Side-chain choices in a helical minibinder against a bacterial tyrosine phosphatase

The target is the low molecular weight protein-tyrosine-phosphatase from Tepidiphilus, and the binder is a minibinder of 93 residues. Every structure and every effect described below was computed, each effect being judged from how a prediction model rated the modelled interface; nothing was measured.

Target sequence: MSLPFHSLLTVCTGNICRSPAAEALLRARLPQTFRVGSAGLGALVGQSMDETTRRVMQRRTGVDHPNHRAQQLVEPILRAFELILVAEAAQRDEILGRWPFVRGRVFLITQWTDRSDVIDPYRQPEEIHEQCLIQVETAVESWASRLGVK

Starting binder sequence: GLSLAEKKLQLKVLRELVRDVVEEYFEENPDDIDVDRKELVERAIERAREKPLLKNLVELLKDPEYGEVITDFLYSIVYDAQQEIKKELKAAQ

Predicted complex (target, then binder):
């Protein structure tokens, strides 16, 4: 029994910490047939992944995302993906307020764990980036299982 | 897990089914163009039980957590179908 989806978009505010980490870990965990992307509600457009987040992710998982460039969330991007995974409940509310047509396709990254907000590590000590990555790693495993990936 | 082709086919059939359900509803209830999406989703679920190609989706609907996600997804595609049909009805005036 598995969910019938094959495309996922992760979303946070800046698209430099949480959502590109979730994107990279999903892409690494899911078969190449899945399409995975990320975007930000207030994106730092053109910037690469936050150095500390990237370093912590690489140390913990061996996964890197060196070619990430932050992009702004816009309607064409939303329409390109079946599932929209957000870092915070407030981000879900903002997306639904702006693009009501996505109601029913927006879930927390932590949907299958505790449905909590993913801690925002931006400009925080390395320990906070580690806490963020722990949340994201666990959430990615929970999504992979339900998408039919062992 | 489902192959990419199987996932695409299931979602295609589901979208067609939803379109049919919404269109039939408006044909039978032409004055109720702003019907509650819940009503349309419930009709779509009942219709899905009749389609062998949607067997996996029907099994997912029985599970409390998976069913929540599939039901929520149905709301999204019902909304799209509802808006498309409203647009077509206005264009025909």
């Amino acid at each position: 029994m598995s969910l019938p989806f094959h495309s996922l978009l992760t979303v946070c505010t800046g698209n430099i910490c949480r959502s590109p980490a979730a994107e990279a870990l999903l892409r690494a965990r899911l078969p190449q047939t899945f399409r995975v992307g990320s975007a930000g509600l207030g994106a730092l457009v053109g910037q690469s992944m936050d150095e500390t987040t990237r370093r912590v992710m690489q140390r913990r998982t061996g996964v890197d995302h060196p070619n990430h460039r932050a992009q702004q969330l816009v309607e064409p991007i939303l329409r390109a993906f079946e599932l929209i995974l957000v870092a915070e409940a407030a981000q879900r509310d903002e997306i639904l307020g702006r693009w009501p047509f996505v109601r029913g396709r927006v879930f927390l990254i932590t949907q299958w764990t505790d449905r909590s907000d993913v801690i925002d590590p931006y400009r925080q000590p390395e320990e906070i980036h580690e806490q963020c990555l722990i949340q994201v790693e666990t959430a990615v495993e929970s999504w992979a299982s339900r998408l039919g990936v062992k | 897990g489902l192959s990419l082709a199987e996932k695409k086919l299931q979602l295609k059939v589901l979208r067609e089914l939803v379109r049919d359900v919404v269109e039939e509803y408006f044909e039978e209830n032409p004055d109720d163009i702003d019907v509650d999406r819940k009503e349309l989703v419930e009709r779509a679920i009942e219709r899905a039980r009749e389609k062998p190609l949607l067997k996996n989706l029907v099994e997912l609907l029985k599970d409390p957590e998976y069913g929540e996600v599939i039901t929520d997804f149905l709301y999204s595609i019902v909304y799209d179908a509802q808006q498309e049909i409203k647009k077509e009805l206005k264009a025909a005036q």

The first step took the starting design as the parent sequence and made the mutation L60V. L60 sits in the binder's third helix, where its side chain lay against M1 and S2 at the start of the target chain. Predicted affinity fell sharply, and the parent sequence was kept. The model no longer settled on a trustworthy placement of the binder, so there were no new contacts to interpret. Valine is as greasy as leucine but shorter, so lost reach toward the target's first residues is a possible cause, though this model cannot show it.

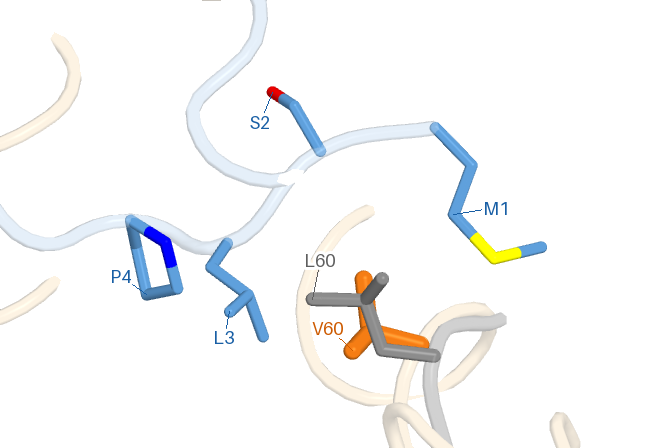
Close-up of L60V in the binder, with the old side chain in gray, the new one in orange and target residues M1, S2, L3 and P4 in blue. Here and below, any dashes link polar atoms that lie close in one sampled model; the discussion ignores those that don't recur across predictions.

The next step tested Y66L, still on the starting design. Y66, in the binder's fourth helix, rested on target residues M1, S2, L3 and R146. The mutation was predicted to be harmless, with no real change in either direction, and it was not carried forward. L66 still covered the target's S2, L3 and R146 but let go of M1. Elsewhere, binder K7 lost its side-chain hydrogen bonds to the backbone of the target's F5 and L147. Since leucine has no hydroxyl group, the tyrosine's hydroxyl probably contributed little here; a greasy side chain of moderate size seems to be enough.

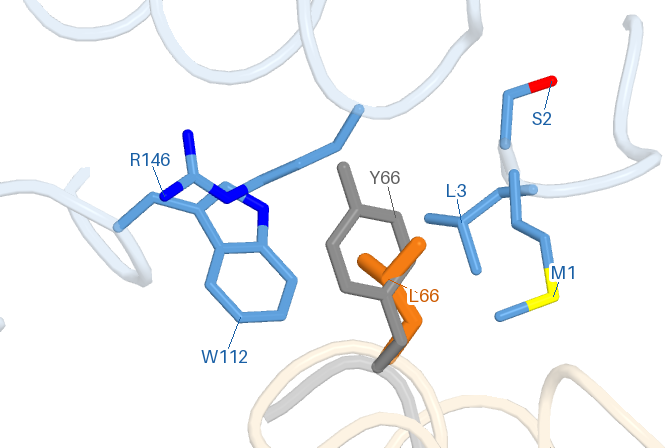
Close-up of Y66L in the binder, with target residues M1, S2, L3, W112 and R146.

The mutation D72G came next, again on the starting design. D72 is in the fourth helix, and its side chain lay against G104 and F107 of the target, with no hydrogen bond or salt bridge of its own. The modelled interface improved greatly, and D72G was carried into the parent sequence. G72 kept only slight contact with the target's R103, G104 and R105, and several contacts elsewhere disappeared, including the backbone hydrogen bond between binder F73 and target G104. The contact list therefore does not explain the gain. One inference is that a charged group pressed against a glycine and a phenylalanine was a poor match, and that removing it helped.

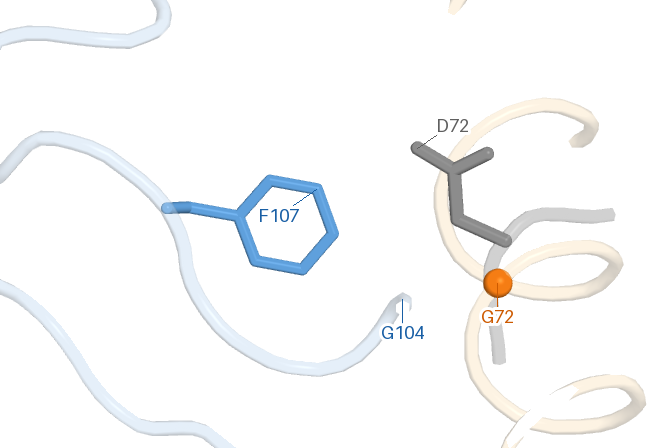
Close-up of D72G in the binder, with target residues G104 and F107.

With G72 in place, the following step returned to position 66 with Y66W. In this parent sequence, Y66 touched target residues M1, L3 and R146. The mutation was predicted to be very harmful, and the parent sequence stayed as it was. W66 actually reached more of the target: L3, F5, W112, W143, R146 and L147. At the same time, binder L11 lost its contact with target F5, L60 its contact with S2, and V69 its contact with L3. Tryptophan is much bulkier than tyrosine, and the likely reading is that fitting it in disturbed its neighbors, at a cost the extra contacts did not repay.

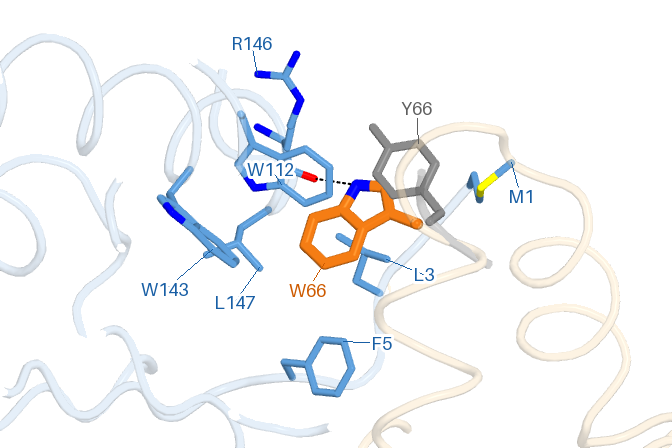
Close-up of Y66W in the binder, with target residues M1, L3, F5, W112, W143, R146 and L147.

F73L was the next mutation. F73 is on the fourth helix, and its ring lay against the target's F5 and R105. Predicted affinity fell by a large margin, so F73 remained. L73 still touched target F5 but no longer reached R105, and binder residues L11 and I70 also lost their contacts with F5. Leucine is greasy but has no aromatic ring. The flat ring of phenylalanine probably suits a site formed by another phenylalanine and an arginine better than a branched chain does.

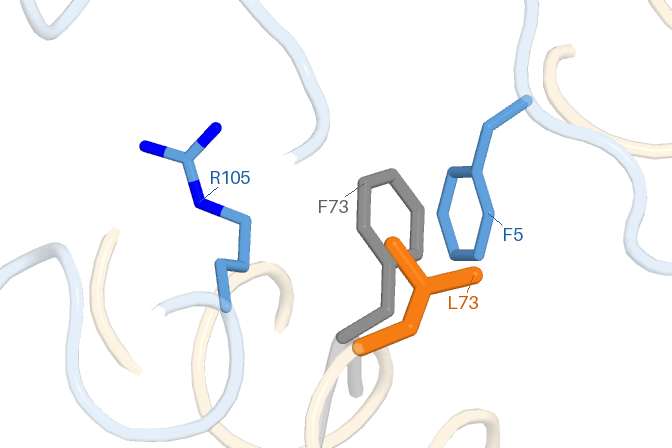
Close-up of F73L in the binder, with target residues F5 and R105.

Attention then moved to the first helix, with K7R. K7 hydrogen-bonded to the target's S2, lay against P4, and used its side chain to hydrogen-bond to the backbone of L147. The mutation was predicted to be helpful, a clear gain though not as large as that from D72G, and R7 joined G72 in the parent sequence. The arginine side chain hydrogen-bonded to the backbone of three target residues, L3, F5 and L147, while resting on P4, H6 and F34. Arginine keeps lysine's positive charge but carries more hydrogen-bonding groups, which probably lets it hold several parts of the target's backbone at once.

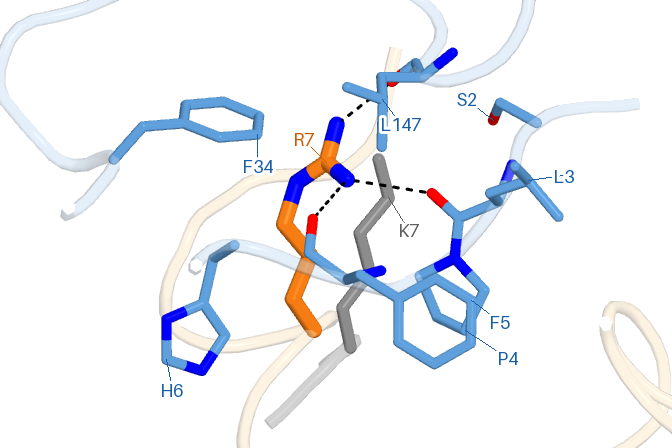
Close-up of K7R in the binder, with target residues S2, L3, P4, F5, H6, F34 and L147.

Position 73 came up again with F73Y, which adds a hydroxyl group to the ring. In the updated parent sequence, F73 lay against target residues F5 and R105, and its backbone shared a hydrogen bond with the backbone of G104. The modelled interface neither improved nor deteriorated to any meaningful degree, and F73 was kept. Y73 made exactly the same contacts. That fits the idea that the aromatic ring is what matters here, with the added hydroxyl finding nothing useful to do.

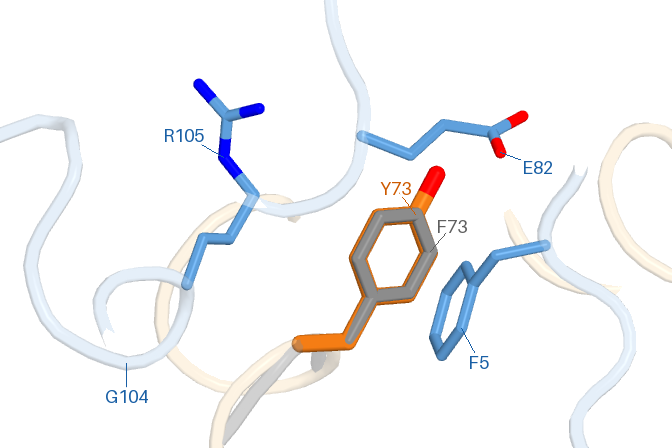
Close-up of F73Y in the binder, with target residues F5, E82, G104 and R105.

L60V was then tried a second time, now with G72 and R7 present. In this setting L60 touched M1, S2 and L3 of the target. The mutation was again predicted to be harmful, though less severely than on the starting design, and L60 stayed. This time the model gave a readable interface, in which V60 touched only M1. Binder L57 also lost its contact with target P4. The shorter valine seems unable to cover the stretch that leucine spans, which agrees with the reason suggested for the first attempt.

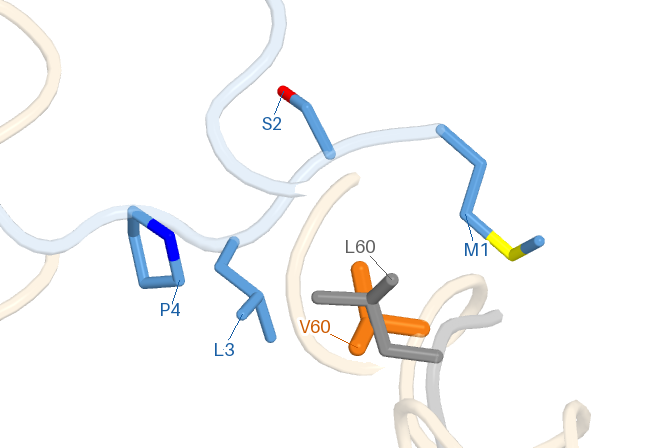
Close-up of L60V in the binder carrying G72 and R7, with target residues M1, S2, L3 and P4.

F73L was likewise repeated on the newer parent sequence, where F73 contacted the target's F5 and R105 and shared the backbone hydrogen bond with G104. Predicted affinity fell once more, by a smaller margin than before, and the mutation was not kept. L73 held on to F5 alone; the contact with R105 and the hydrogen bond with G104 were both gone, and binder L11 and I70 again lost F5. Because F73Y left everything in place while F73L did not, the missing aromatic ring is the most likely cause.

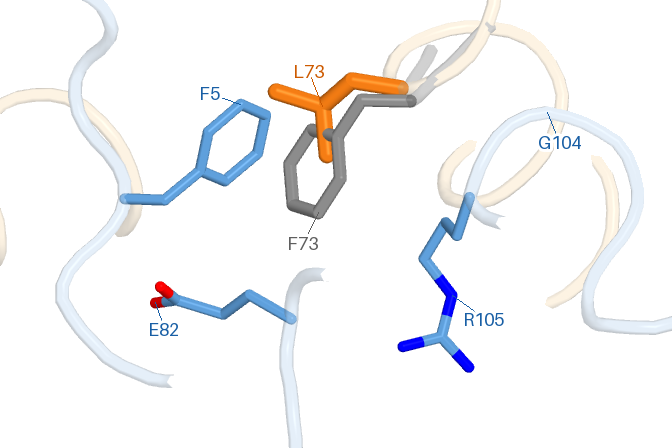
Close-up of F73L in the binder carrying G72 and R7, with target residues F5, E82, G104 and R105.

The next mutation was Q83E, near the end of the fourth helix. Q83 had no lasting contact with the target. The change was predicted to be neutral, and the parent sequence was unchanged. E83 made no steady contact either. Swapping a neutral polar group for a negative one probably matters little at a position that does not meet the target.

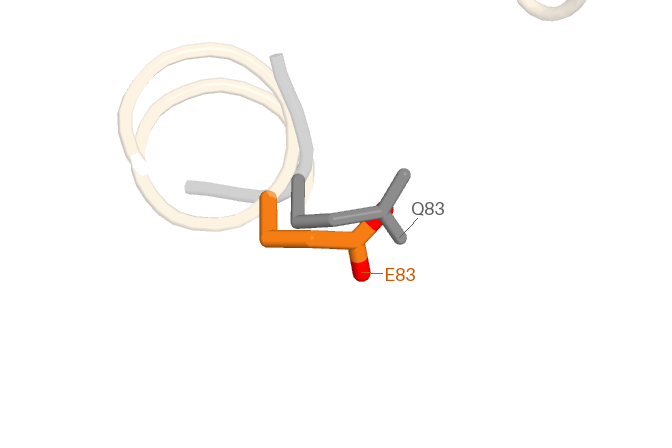
Close-up of Q83E in the binder, where no target residue is close enough to be drawn.

E59K followed, in the third helix. E59 came only marginally near the target's M1. Predicted affinity held level, and E59 was retained. K59 did lie against M1, a contact that its long carbon chain could plausibly make, yet this brought no predicted benefit. Even a full reversal of charge seems to be tolerated at this edge of the interface.

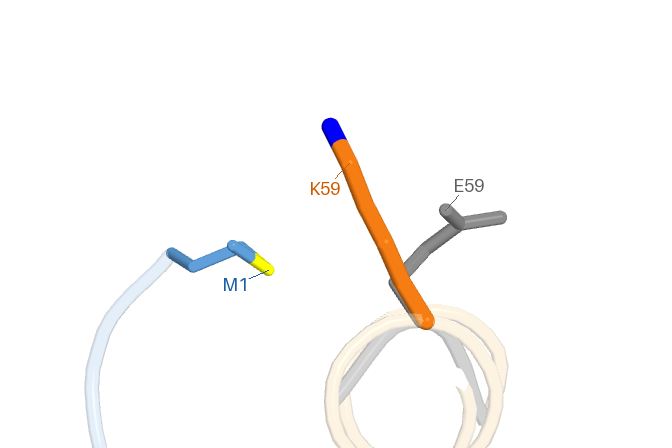
Close-up of E59K in the binder, with target residue M1.

In the step after that, I70M altered a greasy position on the fourth helix. I70 touched L3 and F5 of the target. The mutation was predicted to be harmless but of no benefit, and I70 was kept. M70 covered L3 and F5 and also reached P4. Elsewhere, binder E65 lost its contact with target W112, and the salt bridge between binder D80 and target R79 was absent. Both side chains are greasy and similar in size, which probably explains why the exchange was tolerated.

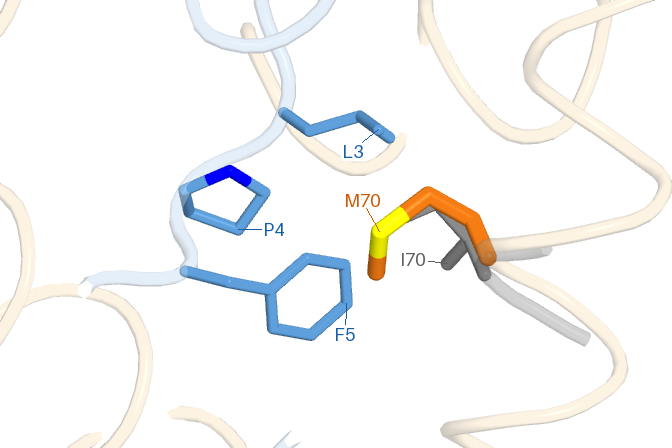
Close-up of I70M in the binder, with target residues L3, P4 and F5.

L4S changed a position near the start of the first helix. L4 lay against the target's H6 and T33. The modelled interface deteriorated clearly, and the parent sequence kept L4. S4 still met T33 but had lost H6. Serine is smaller and polar, so it probably gives up greasy contact that leucine supplies, and no new hydrogen bond appeared to make up for it.

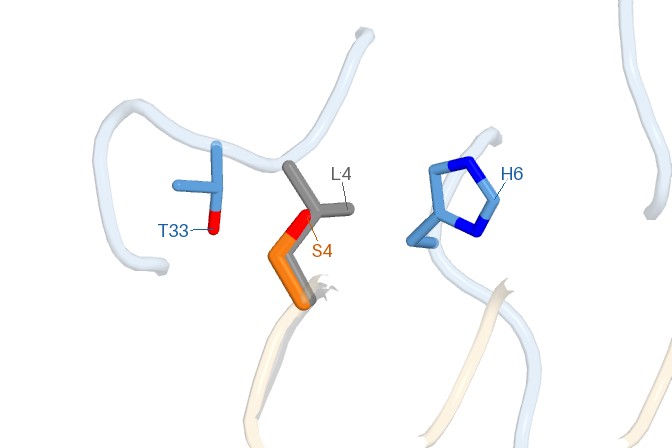
Close-up of L4S in the binder, with target residues H6 and T33.

Position 7 was revisited with R7Y. R7 made its side-chain hydrogen bonds to the backbone of the target's L3, F5 and L147 and rested on P4, H6 and F34. This mutation was predicted to be severely harmful, and R7 stayed. Y7 touched P4, H6 and E82 and formed a hydrogen bond with E82, but all three bonds to the target's backbone were lost. Binder L4 also lost T33, and K8 lost H6. Tyrosine is uncharged and has a single hydroxyl group, so it probably cannot replace the several hydrogen bonds made by arginine.

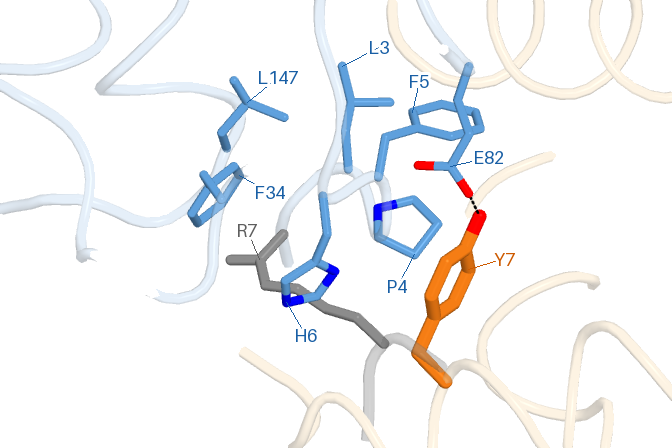
Close-up of R7Y in the binder, with target residues L3, P4, F5, H6, F34, E82 and L147.

Y66L was then repeated on the newer parent sequence, where Y66 touched M1, L3 and R146 of the target. As on the starting design, the mutation made no appreciable difference to predicted affinity, and Y66 was kept. L66 stayed against L3 and R146 and lost M1, while the backbone hydrogen bond between binder F73 and target G104 was no longer seen. The repeat supports the earlier reading that a medium-sized greasy residue can stand in for tyrosine here.

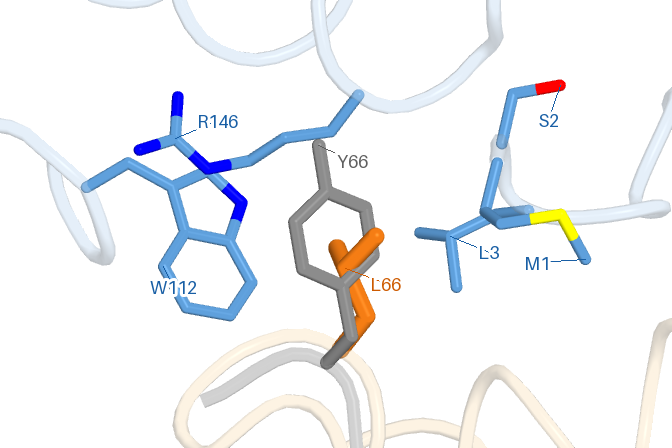
Close-up of Y66L in the binder carrying G72 and R7, with target residues M1, S2, L3, W112 and R146.

E28K reversed a charge toward the far end of the first helix, where E28 had no steady contact with the target. The predicted effect was negligible, and the parent sequence was left alone. K28 made no steady contact either. Distance from the target is the simplest explanation.

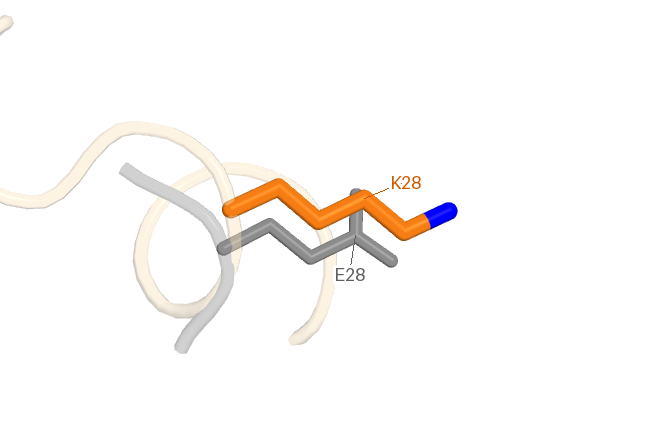
Close-up of E28K in the binder, where no target residue is close enough to be drawn.

D63N removed a negative charge from the loop between the third and fourth helices. D63 lay against M1 of the target. The mutation was predicted to be neutral, and D63 was retained. N63 made the same contact with M1. The two side chains are nearly the same size, so the contact appears not to depend on the charge.

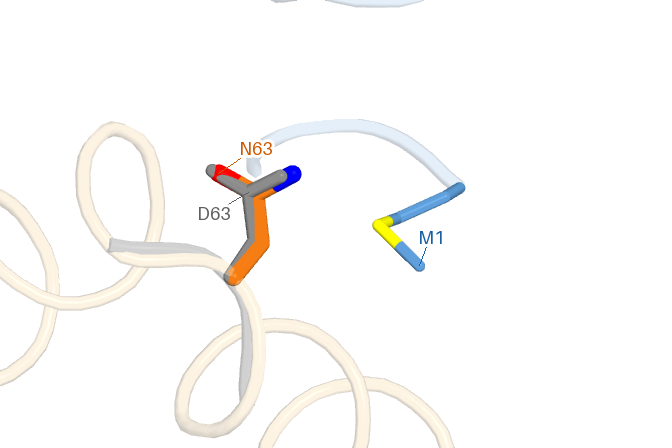
Close-up of D63N in the binder, with target residue M1.

The best design overall was therefore the starting sequence with two mutations, D72G and K7R, and its modelled interface was rated far better than that of the starting design.

Final binder sequence: GLSLAERKLQLKVLRELVRDVVEEYFEENPDDIDVDRKELVERAIERAREKPLLKNLVELLKDPEYGEVITGFLYSIVYDAQQEIKKELKAAQ

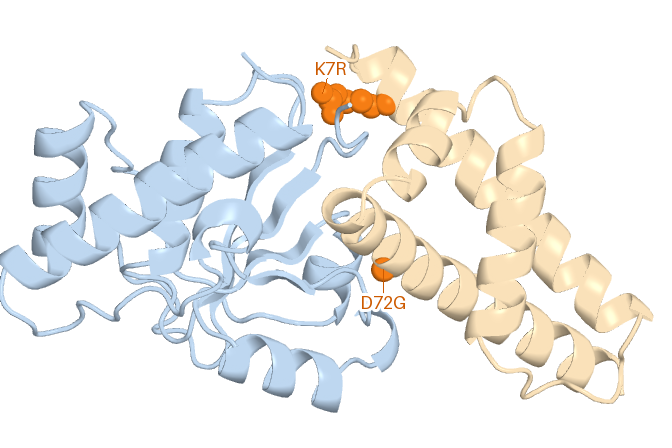
The whole final complex, with the target in pale blue, the binder in pale orange, and the side chains that differ from the starting design as orange spheres.

What this target appears to want is a greasy surface against its first few residues, backed by a well-placed positive side chain. The predictions favor leucine at position 60, where valine was harmful in both settings, and leucine over serine at position 4, beside the target's H6 and T33. At position 73 they favor an aromatic ring against F5 and R105: phenylalanine and tyrosine were equivalent, while leucine was harmful twice. At position 7 they favor arginine, with lysine a weaker choice and tyrosine a poor one, which points to a charged side chain able to hydrogen-bond to the target's backbone.

Position 66 accepts tyrosine or leucine but not tryptophan, so extra bulk is best avoided there, even when it promises more contacts. Position 70 accepts isoleucine or methionine. At position 72 glycine was strongly favored over aspartate, but no other residue was tried, so it remains open whether the benefit comes from losing the charge, losing the side chain, or something particular to glycine. Positions 28, 59, 63 and 83 were insensitive to the changes tried and look like poor places to seek a stronger predicted interface. Other modelled contacts, such as the salt bridge from binder E68 to target R115 and the greasy contacts of binder V69, were never tested by mutation, so their importance is unknown.